A nanobody against TusB, one trial at a time

The surface of TusB that this nanobody covers combines a partly hydrophobic helix face, short stretches of strand and several loops. The protein comes from Endozoicomonadaceae bacterium Pac_P3-11-1. Every structure here, and every gain, loss or tie, is a computed estimate rather than a measurement.

Target sequence: MNTLHIVNKPGSPLALCQRAILPDDGILFIEDGVYCIKENLDDMKNLTQEQSIYCLKTDCQARGIVTIHPHISVIDYDIFVTLSCQYDQVISWF

Starting nanobody: QVQLVESGGGLVQVGGSLRLSCVVSGSVIFILRMGWYRQAPGKRREMVADINIDGEAYYAGSVKGRFTISRDNAKKTSYLQMNNVKPEDTGVYYCRLTSARVYWGQGTQVTVSS

Folding the sequences together gives this model.
């Protein structure tokens, strides 16, 4: 069973997500959650080369986030919908 | 059922060139990123090059200007052109595919001899 975790802001939502996330899970940053990717990825414990890390294009653009680490996939809403169907469950951390 | 098959590795002299290929076999719903990573003995696997769905390429500083990544979406293949190779380029090169999951190839050895 694998889970898509959605994080919409830094702080407690990210911290709680990090305690729950497993190696085969994915994480998607939306809204203010895209600010999490401006930090060093080493500071986001348990997020490794093995995990799928995404951020929503429109939210990144709206917040001026233009330099994105190659491990992070920038996706649109169409791919987000497709991703939600590929995971066994979706958990939101808001 | 998704497999990544690397090819093109081997022995190359310092200053020489190699071209690595990674072919995706099996069904994937989309390919967001294709990348090349390498691992020297006793070291962590490090990113070498990566290319996104729009064709934008990213390189590790140690290979920028010497290596070129490309992808052929019709063939579901990525290529790593390695020019002017150095001894520090020696290692096992792994293909990485980002789709709904991350997939890794089995690796291909590149050995740079003086």
């Amino acid at each position: 069973m694998n889970t898509l975790h959605i994080v919409n802001k830094p702080g407690s939502p990210l911290a709680l997500c990090q305690r729950a996330i497993l190696p085969d899970d994915g994480i998607l940053f939306i809204e203010d959650g895209v600010y999490c990717i401006k930090e060093n990825l080493d500071d986001m414990k348990n997020l490794t080369q093995e995990q799928s890390i995404y951020c929503l294009k429109t939210d990144c653009q709206a917040r001026g986030i233009v330099t994105i680490h190659p491990h992070i996939s920038v996706i649109d809403y169409d791919i987000f919908v497709t991703l939600s169907c590929q995971y066994d469950q979706v958990i939101s951390w808001f | 059922q998704v497999q990544l098959v690397e090819s093109g590795g081997g022995l190359v002299q310092v200053g020489g060139s190699l071209r690595l290929s990674c072919v995706v076999s099996g069904s994937v719903i989309f390919i967001l990123r294709m990348g090349w990573y390498r691992q020297a003995p006793g070291k962590r696997r490090e990113m070498v090059a990566d290319i996104n769905i729009d064709g934008e390429a990213y390189y590790a500083g140690s290979v920028k200007g010497r290596f070129t990544i490309s992808r052929d979406n019709a063939k579901k293949t990525s290529y790593l052109q390695m020019n002017n190779v150095k001894p520090e380029d020696t290692g096992v090169y792994y293909c990485r595919l980002t789709s709904a999951r991350v997939y890794w190839g089995q690796g291909t050895q590149v050995t740079v001899s003086s």

Numbering runs sequentially along each chain, without an antibody scheme, and residues are the binder's unless assigned to the target. At the start, CDR1 lies against the target's helix at Ile79, Thr82, Leu83 and Gln86. CDR3 crosses the target's Ser52 and Tyr54, while CDR2 and the framework meet its loops around Gln49 and Pro70. Each trial mutates the current lead, initially the starting nanobody, and mutations are carried forward only if the variant takes over.

1. Is the Thr98→Val variant predicted to bind less well than the current lead? No, it is predicted to bind better, and it becomes the lead. This CDR3 threonine only grazes the target's Ser73, and valine grazes Ser52 as well. The contacts explain little, though replacing a hydroxyl with a methyl may suit a partly covered position.

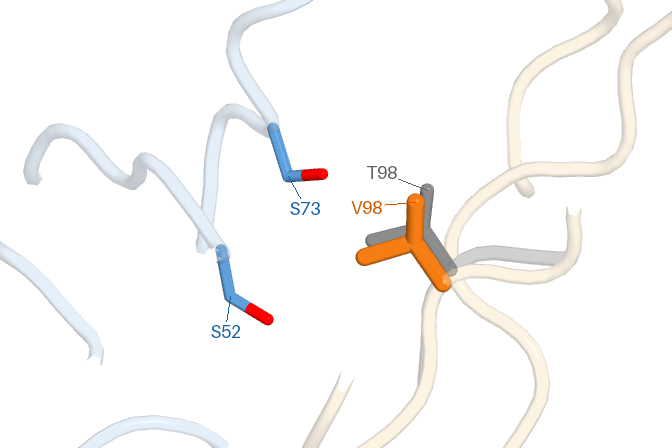
Thr98→Val near the target's Ser52 and Ser73, with the old side chain gray, the new one orange and target residues blue. Only one of the repeated predictions is pictured each time, with dashes for its possible hydrogen bonds; the text goes by what most predictions agree on, which may be fewer bonds.

2. If we swap in Val102→Ala, does the modelled hold on the target change? Yes, it loosens. Val102, in CDR3, packs against the target's Glu50, Gln51 and Ser52. The alanine variant cannot be placed reliably, but a lone methyl is probably too small to supply that packing.

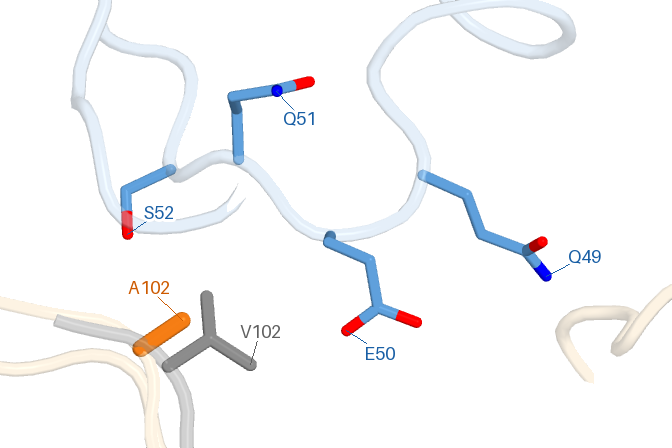
Val102→Ala with the target's Gln49, Glu50, Gln51 and Ser52.

3. Would ordering Phe30→Asn with Val98→Phe be expected to give a better binder? No, a far worse one. Phe30, in CDR1, rests on the target's Ile79, Thr82 and Leu83, while Val98 lightly meets its Ser52 and Ser73. The variant has no dependable pose. Lost helix packing or crowding at position 98 could each be responsible.

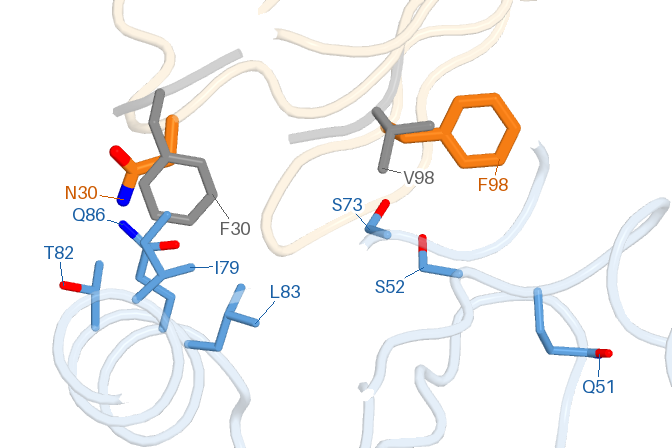
Phe30→Asn and Val98→Phe with target residues including Ser52, Ser73, Ile79, Thr82 and Leu83.

4. Is Ile29→Val with Arg96→Gly expected to enhance or reduce affinity? It is expected to reduce it sharply. Ile29, in CDR1, packs on the target's Thr82 and Gln86, and Arg96, in CDR3, hydrogen-bonds to the backbone of its Gln49. No convincing complex emerges. Deleting the arginine side chain is the more drastic change, but the pair cannot assign blame.

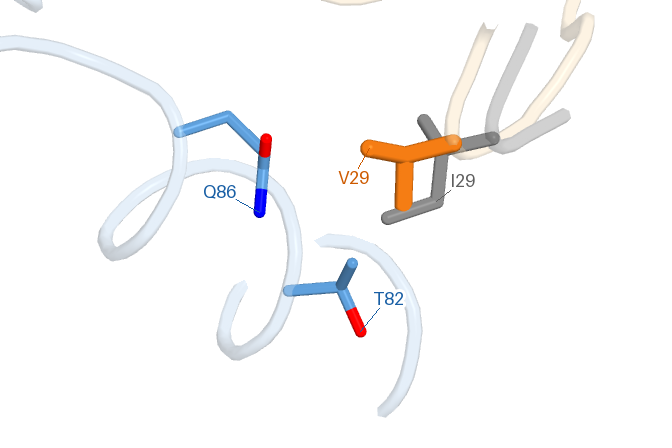
Ile29→Val beside the target's Thr82 and Gln86.

5. Might Arg96→Lys make this a weaker binder in the model? Yes, it comes out weaker. Lysine keeps the bond to the target's Gln49 backbone and adds one to its His71. However, framework Arg45 loses its backbone bond to the target's Gln49, and Met47 leaves the target's Pro70. Positive charge alone seems insufficient, so arginine's reach or flat tip may matter.

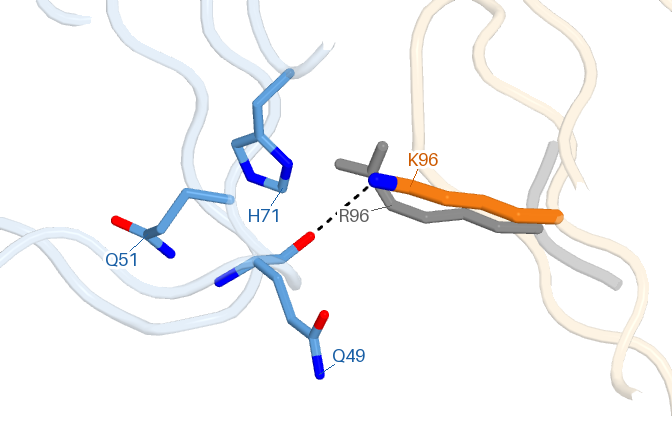
Arg96→Lys with the target's Gln49, Gln51 and His71.

6. Could you tell me whether Val102→Ser improves the predicted affinity? No, it drops. Valine's packing gives way to faint contact with the target's Glu50 and Ser52. Arg33 gains contact with the target's His71, but Arg45 and Trp104 lose their contacts with its Gln49. As with alanine, a smaller side chain appears to leave this spot underfilled.

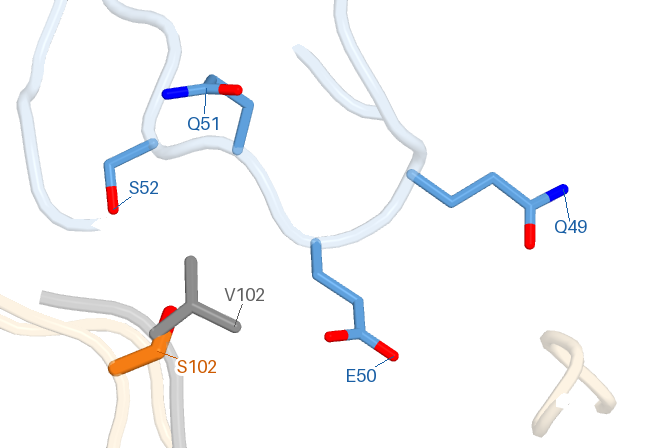
Val102→Ser with the target's Gln49, Glu50, Gln51 and Ser52.

7. Would Ala100→Ser with Arg101→Thr be predicted to bind less well than the current lead? Yes, less well. Both sit in CDR3. Serine retains alanine's packing on the target's Gln86 and backbone bond to its Tyr87. Arg101 skims the target's Ser52 and Tyr54, threonine skims only Ser52, and Met47 loses the target's Pro70. These small differences do not clearly explain the decline.

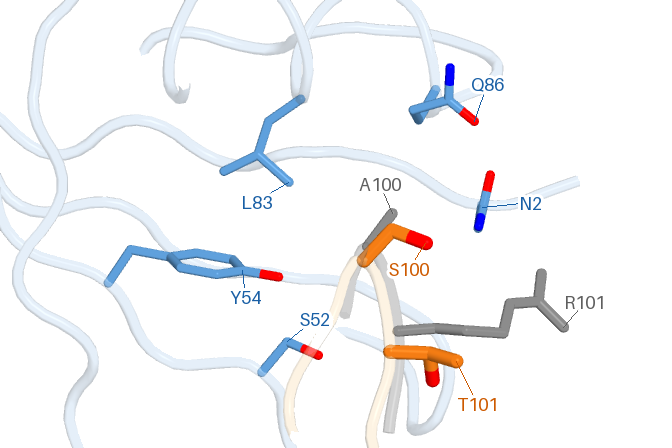
Ala100→Ser and Arg101→Thr with target residues including Ser52, Tyr54 and Gln86.

8. With Ser99→Phe swapped in, does the computed grip differ? Yes, it weakens. This CDR3 position trades a backbone bond to the target's Tyr54 for packing on its Gln86. Ala100 gains contact with the target's Tyr87, but Ile29 comes off the helix and Met47 off the target's Pro70. The ring may win its place at Ile29's expense.

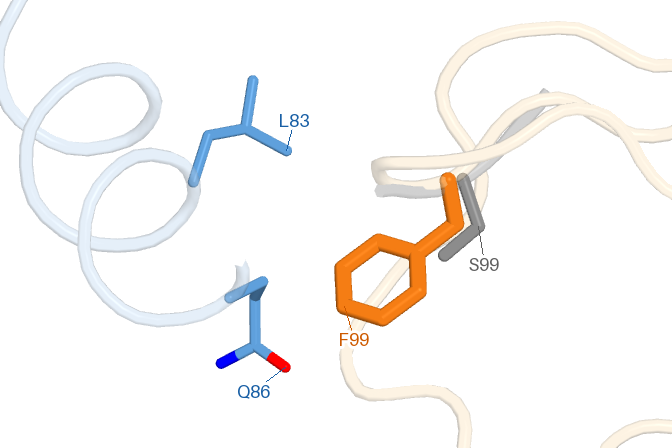
Ser99→Phe beside the target's Leu83 and Gln86.

9. Should ordering Arg101→Leu give a better binder, going by the prediction? No, a much worse one. Arginine makes only glancing contact with the target's Ser52 and Tyr54, yet the leucine variant finds no trustworthy pose. The contacts do not account for this. A long, charged side chain may suit this polar edge better than a hydrophobic one.

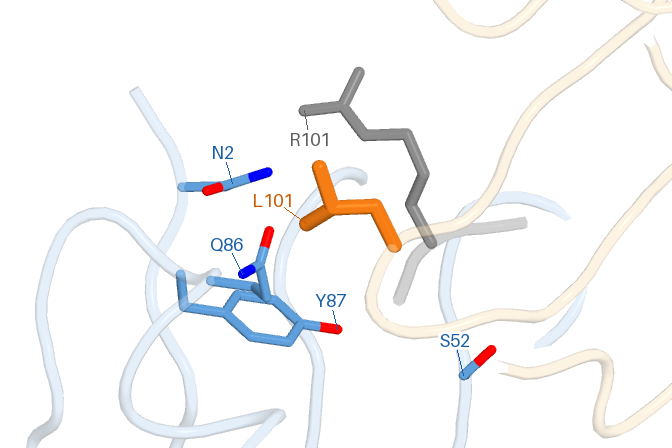
Arg101→Leu with the target's Asn2, Ser52, Gln86 and Tyr87.

10. Is Arg33→Lys with Ala100→Ser expected to raise or lower affinity? Neither, so the current lead stays. Arg33, in CDR1, bonds to the backbone of the target's Pro70 and Ile72 and packs on its Pro70 and Ser73. Lysine keeps the Pro70 bond and Ser73 packing, serine again preserves alanine's contacts, and Leu32, Tyr37 and Met47 each shed some packing. Serine's apparent tolerance here points toward Arg101→Thr as the problem in trial 7.

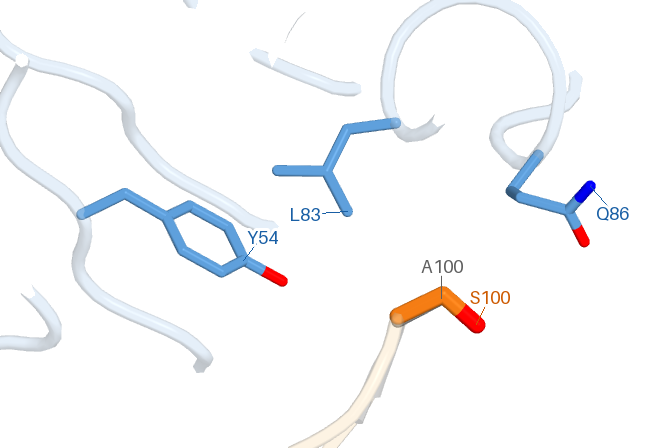
Ala100→Ser with the target's Tyr54, Leu83 and Gln86.

11. I wonder, does Arg33→Asn with Ser99→Phe weaken the predicted binding? No, it is about equivalent, and neither mutation is kept. Asparagine bonds to the target's Pro70 backbone and to its Ser73. Phe99 again swaps the bond to the target's Tyr54 for packing on its Gln86, which Ile29 leaves. Since Ser99→Phe alone was unfavorable, asparagine seems to compensate, perhaps through its new hydrogen bond.

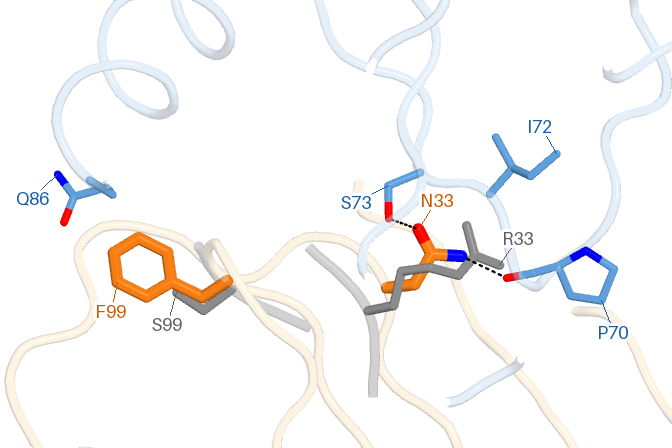
Arg33→Asn and Ser99→Phe with the target's Pro70, Ile72, Ser73 and Gln86.

12. Can you say whether Arg101→Ile with Val102→Trp improves the computed affinity? No, it falls steeply. Arg101's light touch on the target's strands and Val102's packing on its Glu50, Gln51 and Ser52 have no reliable counterpart, because the variant's placement is uncertain. Isoleucine may repeat leucine's problem and tryptophan may be too bulky, but neither is tested alone.

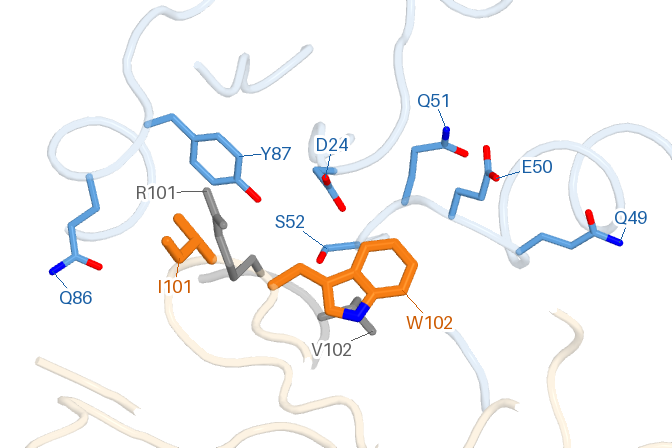
Arg101→Ile and Val102→Trp with target residues including Glu50, Gln51, Ser52 and Tyr87.

13. Is the Phe30→Lys and Ala100→Pro variant expected to bind less well than the current lead? No, it is expected to bind better, and both mutations are carried forward. The pose shifts. Lys30 keeps only the target's Ile79, while Pro100 covers its Ile79, Thr82, Leu83 and Gln86 and makes a backbone bond to its Tyr54. Arg33 gains a bond to the target's Ser73, and Ile29 and Leu32 lose some packing. Proline's rigid, nonpolar ring appears to take over the patch Phe30 occupied, although the credit belongs to the pair.

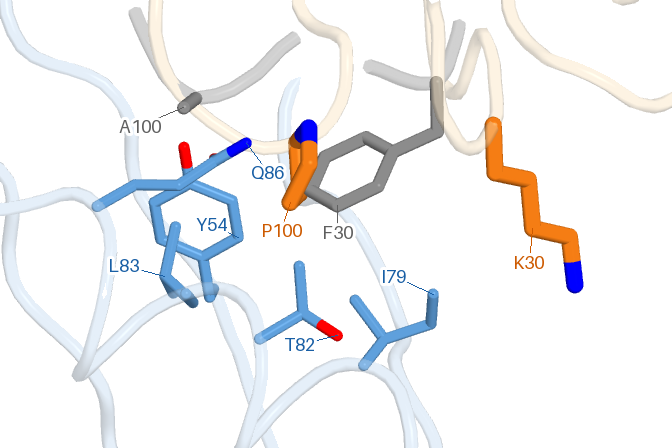
Phe30→Lys and Ala100→Pro with the target's Tyr54, Ile79, Thr82, Leu83 and Gln86.

14. If we introduce Ile29→Glu and Pro100→Ala, does the modelled hold change? Yes, much of it is lost. Ile29 only brushes the helix, and glutamate makes no lasting contact. Alanine keeps just the target's Thr82 from proline's contacts, and Arg101 loses a backbone bond to the target's Gln86. With Phe30 already gone, the hydrophobic patch is probably left poorly covered, though the new negative charge may also contribute.

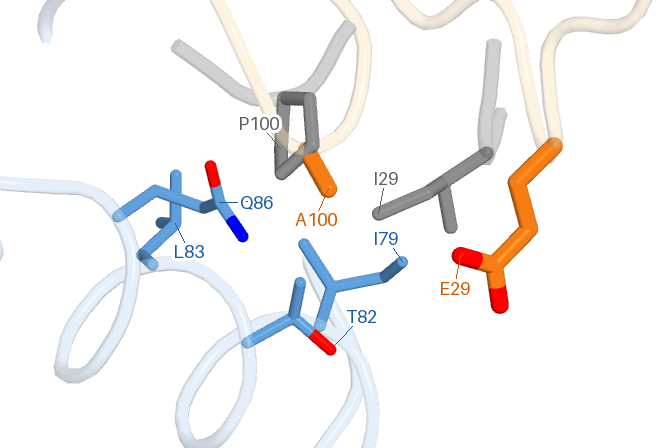
Ile29→Glu and Pro100→Ala with the target's Ile79, Thr82, Leu83 and Gln86.

15. Would ordering Lys30→Leu with Leu32→Gln yield a better predicted binder? No, a far poorer one. Leu30 does not keep lysine's packing on the target's Ile79. Leu32, in CDR1, lightly meets the target's Tyr54, Ser73, Ile75 and Ile79, whereas glutamine grazes only Ile79. The pose moves, and despite new contacts elsewhere, Arg33 loses its bonds to the target's Pro70 and Ser73. Leu32 may help seat the loop, but either mutation could cause the shift.

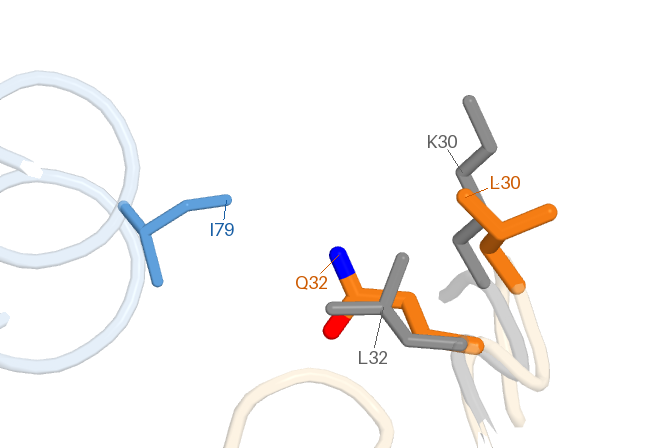
Lys30→Leu and Leu32→Gln near the target's Ile79, with the old binder laid onto the new pose.

16. Is Arg33→Gln with Arg101→Lys expected to enhance or reduce affinity? It is expected to enhance it, and this variant becomes the current lead. Glutamine keeps the bonds to the target's Pro70 backbone and Ser73, giving up packing on its His71. Lysine keeps arginine's backbone bond to the target's Gln86 and packing on its Gln86 and Tyr87. Val102 gains packing on the target's Ser52. Position 33 seems to need hydrogen bonding more than charge, but the contacts leave the gain largely unexplained.

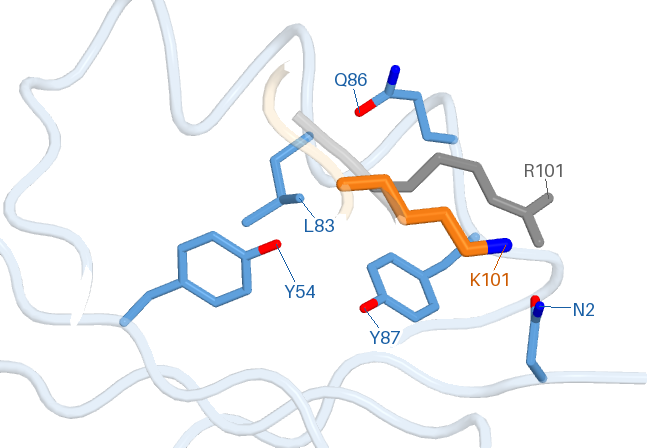
Arg101→Lys with target residues including Tyr54, Gln86 and Tyr87.

17. Might Arg96→Met leave the binder weaker, as modelled? Yes, much weaker. In the current lead, Arg96 packs on the target's His71 and bonds to its backbone. Methionine instead packs on the target's Ser73, in a different pose. Its side chain is long but cannot donate a hydrogen bond, which suggests that arginine's polar tip helps set the binder's orientation.

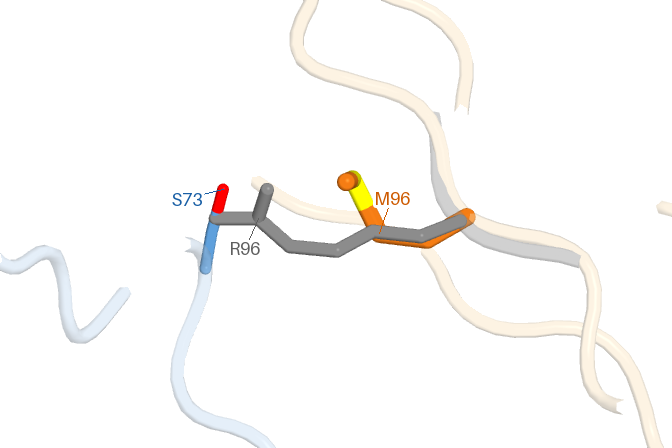
Arg96→Met near the target's Ser73, with the old binder laid onto the new pose.

18. Would you tell me whether Lys101→Arg improves the predicted affinity? No, it holds steady, and lysine stays. Arginine keeps the contacts with the target's Gln86 and Tyr87, adding packing on its Asn2 and a bond to its Gln86 backbone, without evident benefit. Because this reverses half of trial 16, that gain probably comes mainly from Arg33→Gln.

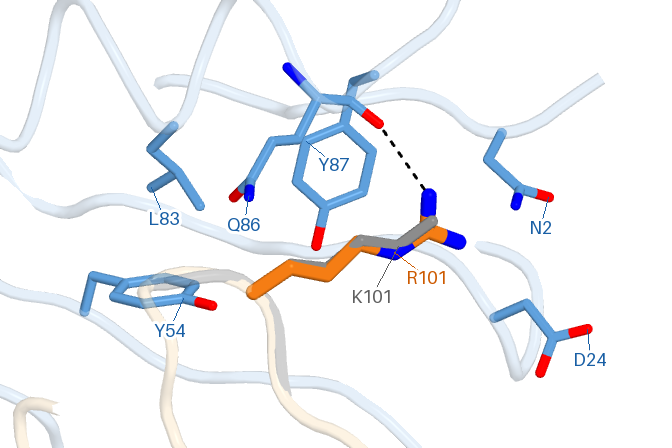
Lys101→Arg with target residues including Asn2, Gln86 and Tyr87.

19. Is Tyr58→Ile with Arg96→His predicted to bind less well than the current lead? Yes, far less well. Tyr58, in CDR2, bonds to the target's His69 and packs on its His69 and Pro70, while Arg96 holds its His71. The variant has no credible pose. Isoleucine lacks the hydroxyl and histidine lacks arginine's reach, so both grips on this loop may fail, though their effects cannot be separated.

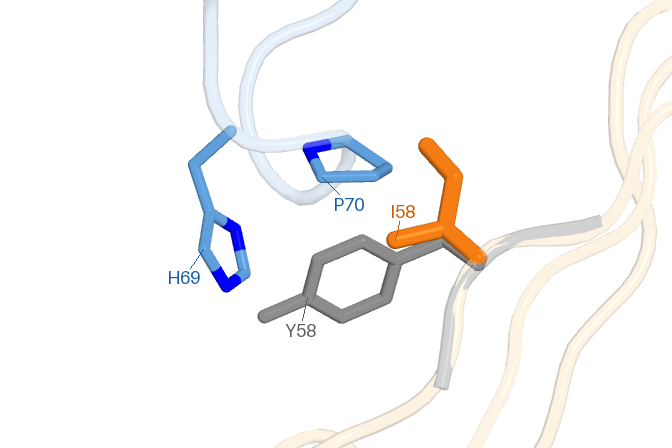
Tyr58→Ile beside the target's His69 and Pro70, with the variant laid onto the earlier design's pose.

The best design overall comes from trial 16 and carries Phe30→Lys, Arg33→Gln, Thr98→Val, Ala100→Pro and Arg101→Lys. It is predicted to bind far better than the start, with moderate confidence in the modelled interface.

Final nanobody: QVQLVESGGGLVQVGGSLRLSCVVSGSVIKILQMGWYRQAPGKRREMVADINIDGEAYYAGSVKGRFTISRDNAKKTSYLQMNNVKPEDTGVYYCRLVSPKVYWGQGTQVTVSS

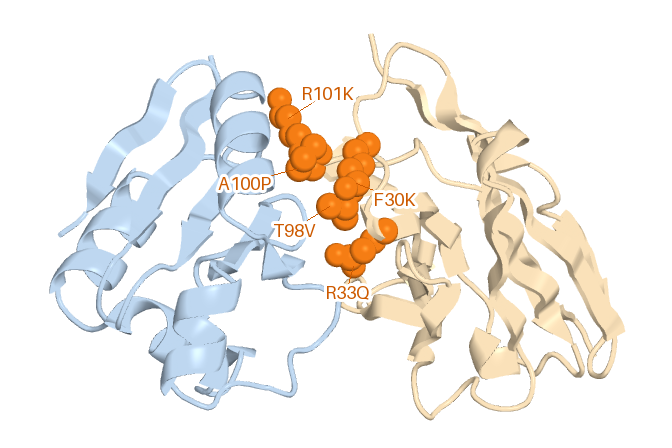
The whole final complex, with the target pale blue, the binder pale orange and the side chains that differ from the start as orange spheres.

The predictions favor nonpolar cover for the target's Ile79, Thr82 and Leu83, supplied here by Pro100 with Ile29 and Leu32 alongside. At the target's loop from His69 to His71, they favor Arg96, with Tyr37, Met47 and Tyr58 packing nearby, and a neutral amide at position 33 bonding to the target's Pro70 backbone and Ser73. Beside the target's Gln86 and Tyr87, position 101 does best with lysine or arginine. Valine is preferred at 98 and 102, near the target's Ser52, and CDR3 backbone bonds to the target's Tyr54 and Gln86 complete the interface.

The predictions argue against replacing Arg96, shrinking Val102, putting a branched hydrophobic residue at 101, or leaving the helix patch uncovered. Bulky aromatics at 98, 99 and 102 bring no improvement, although those at 98 and 102 are tried only alongside other mutations.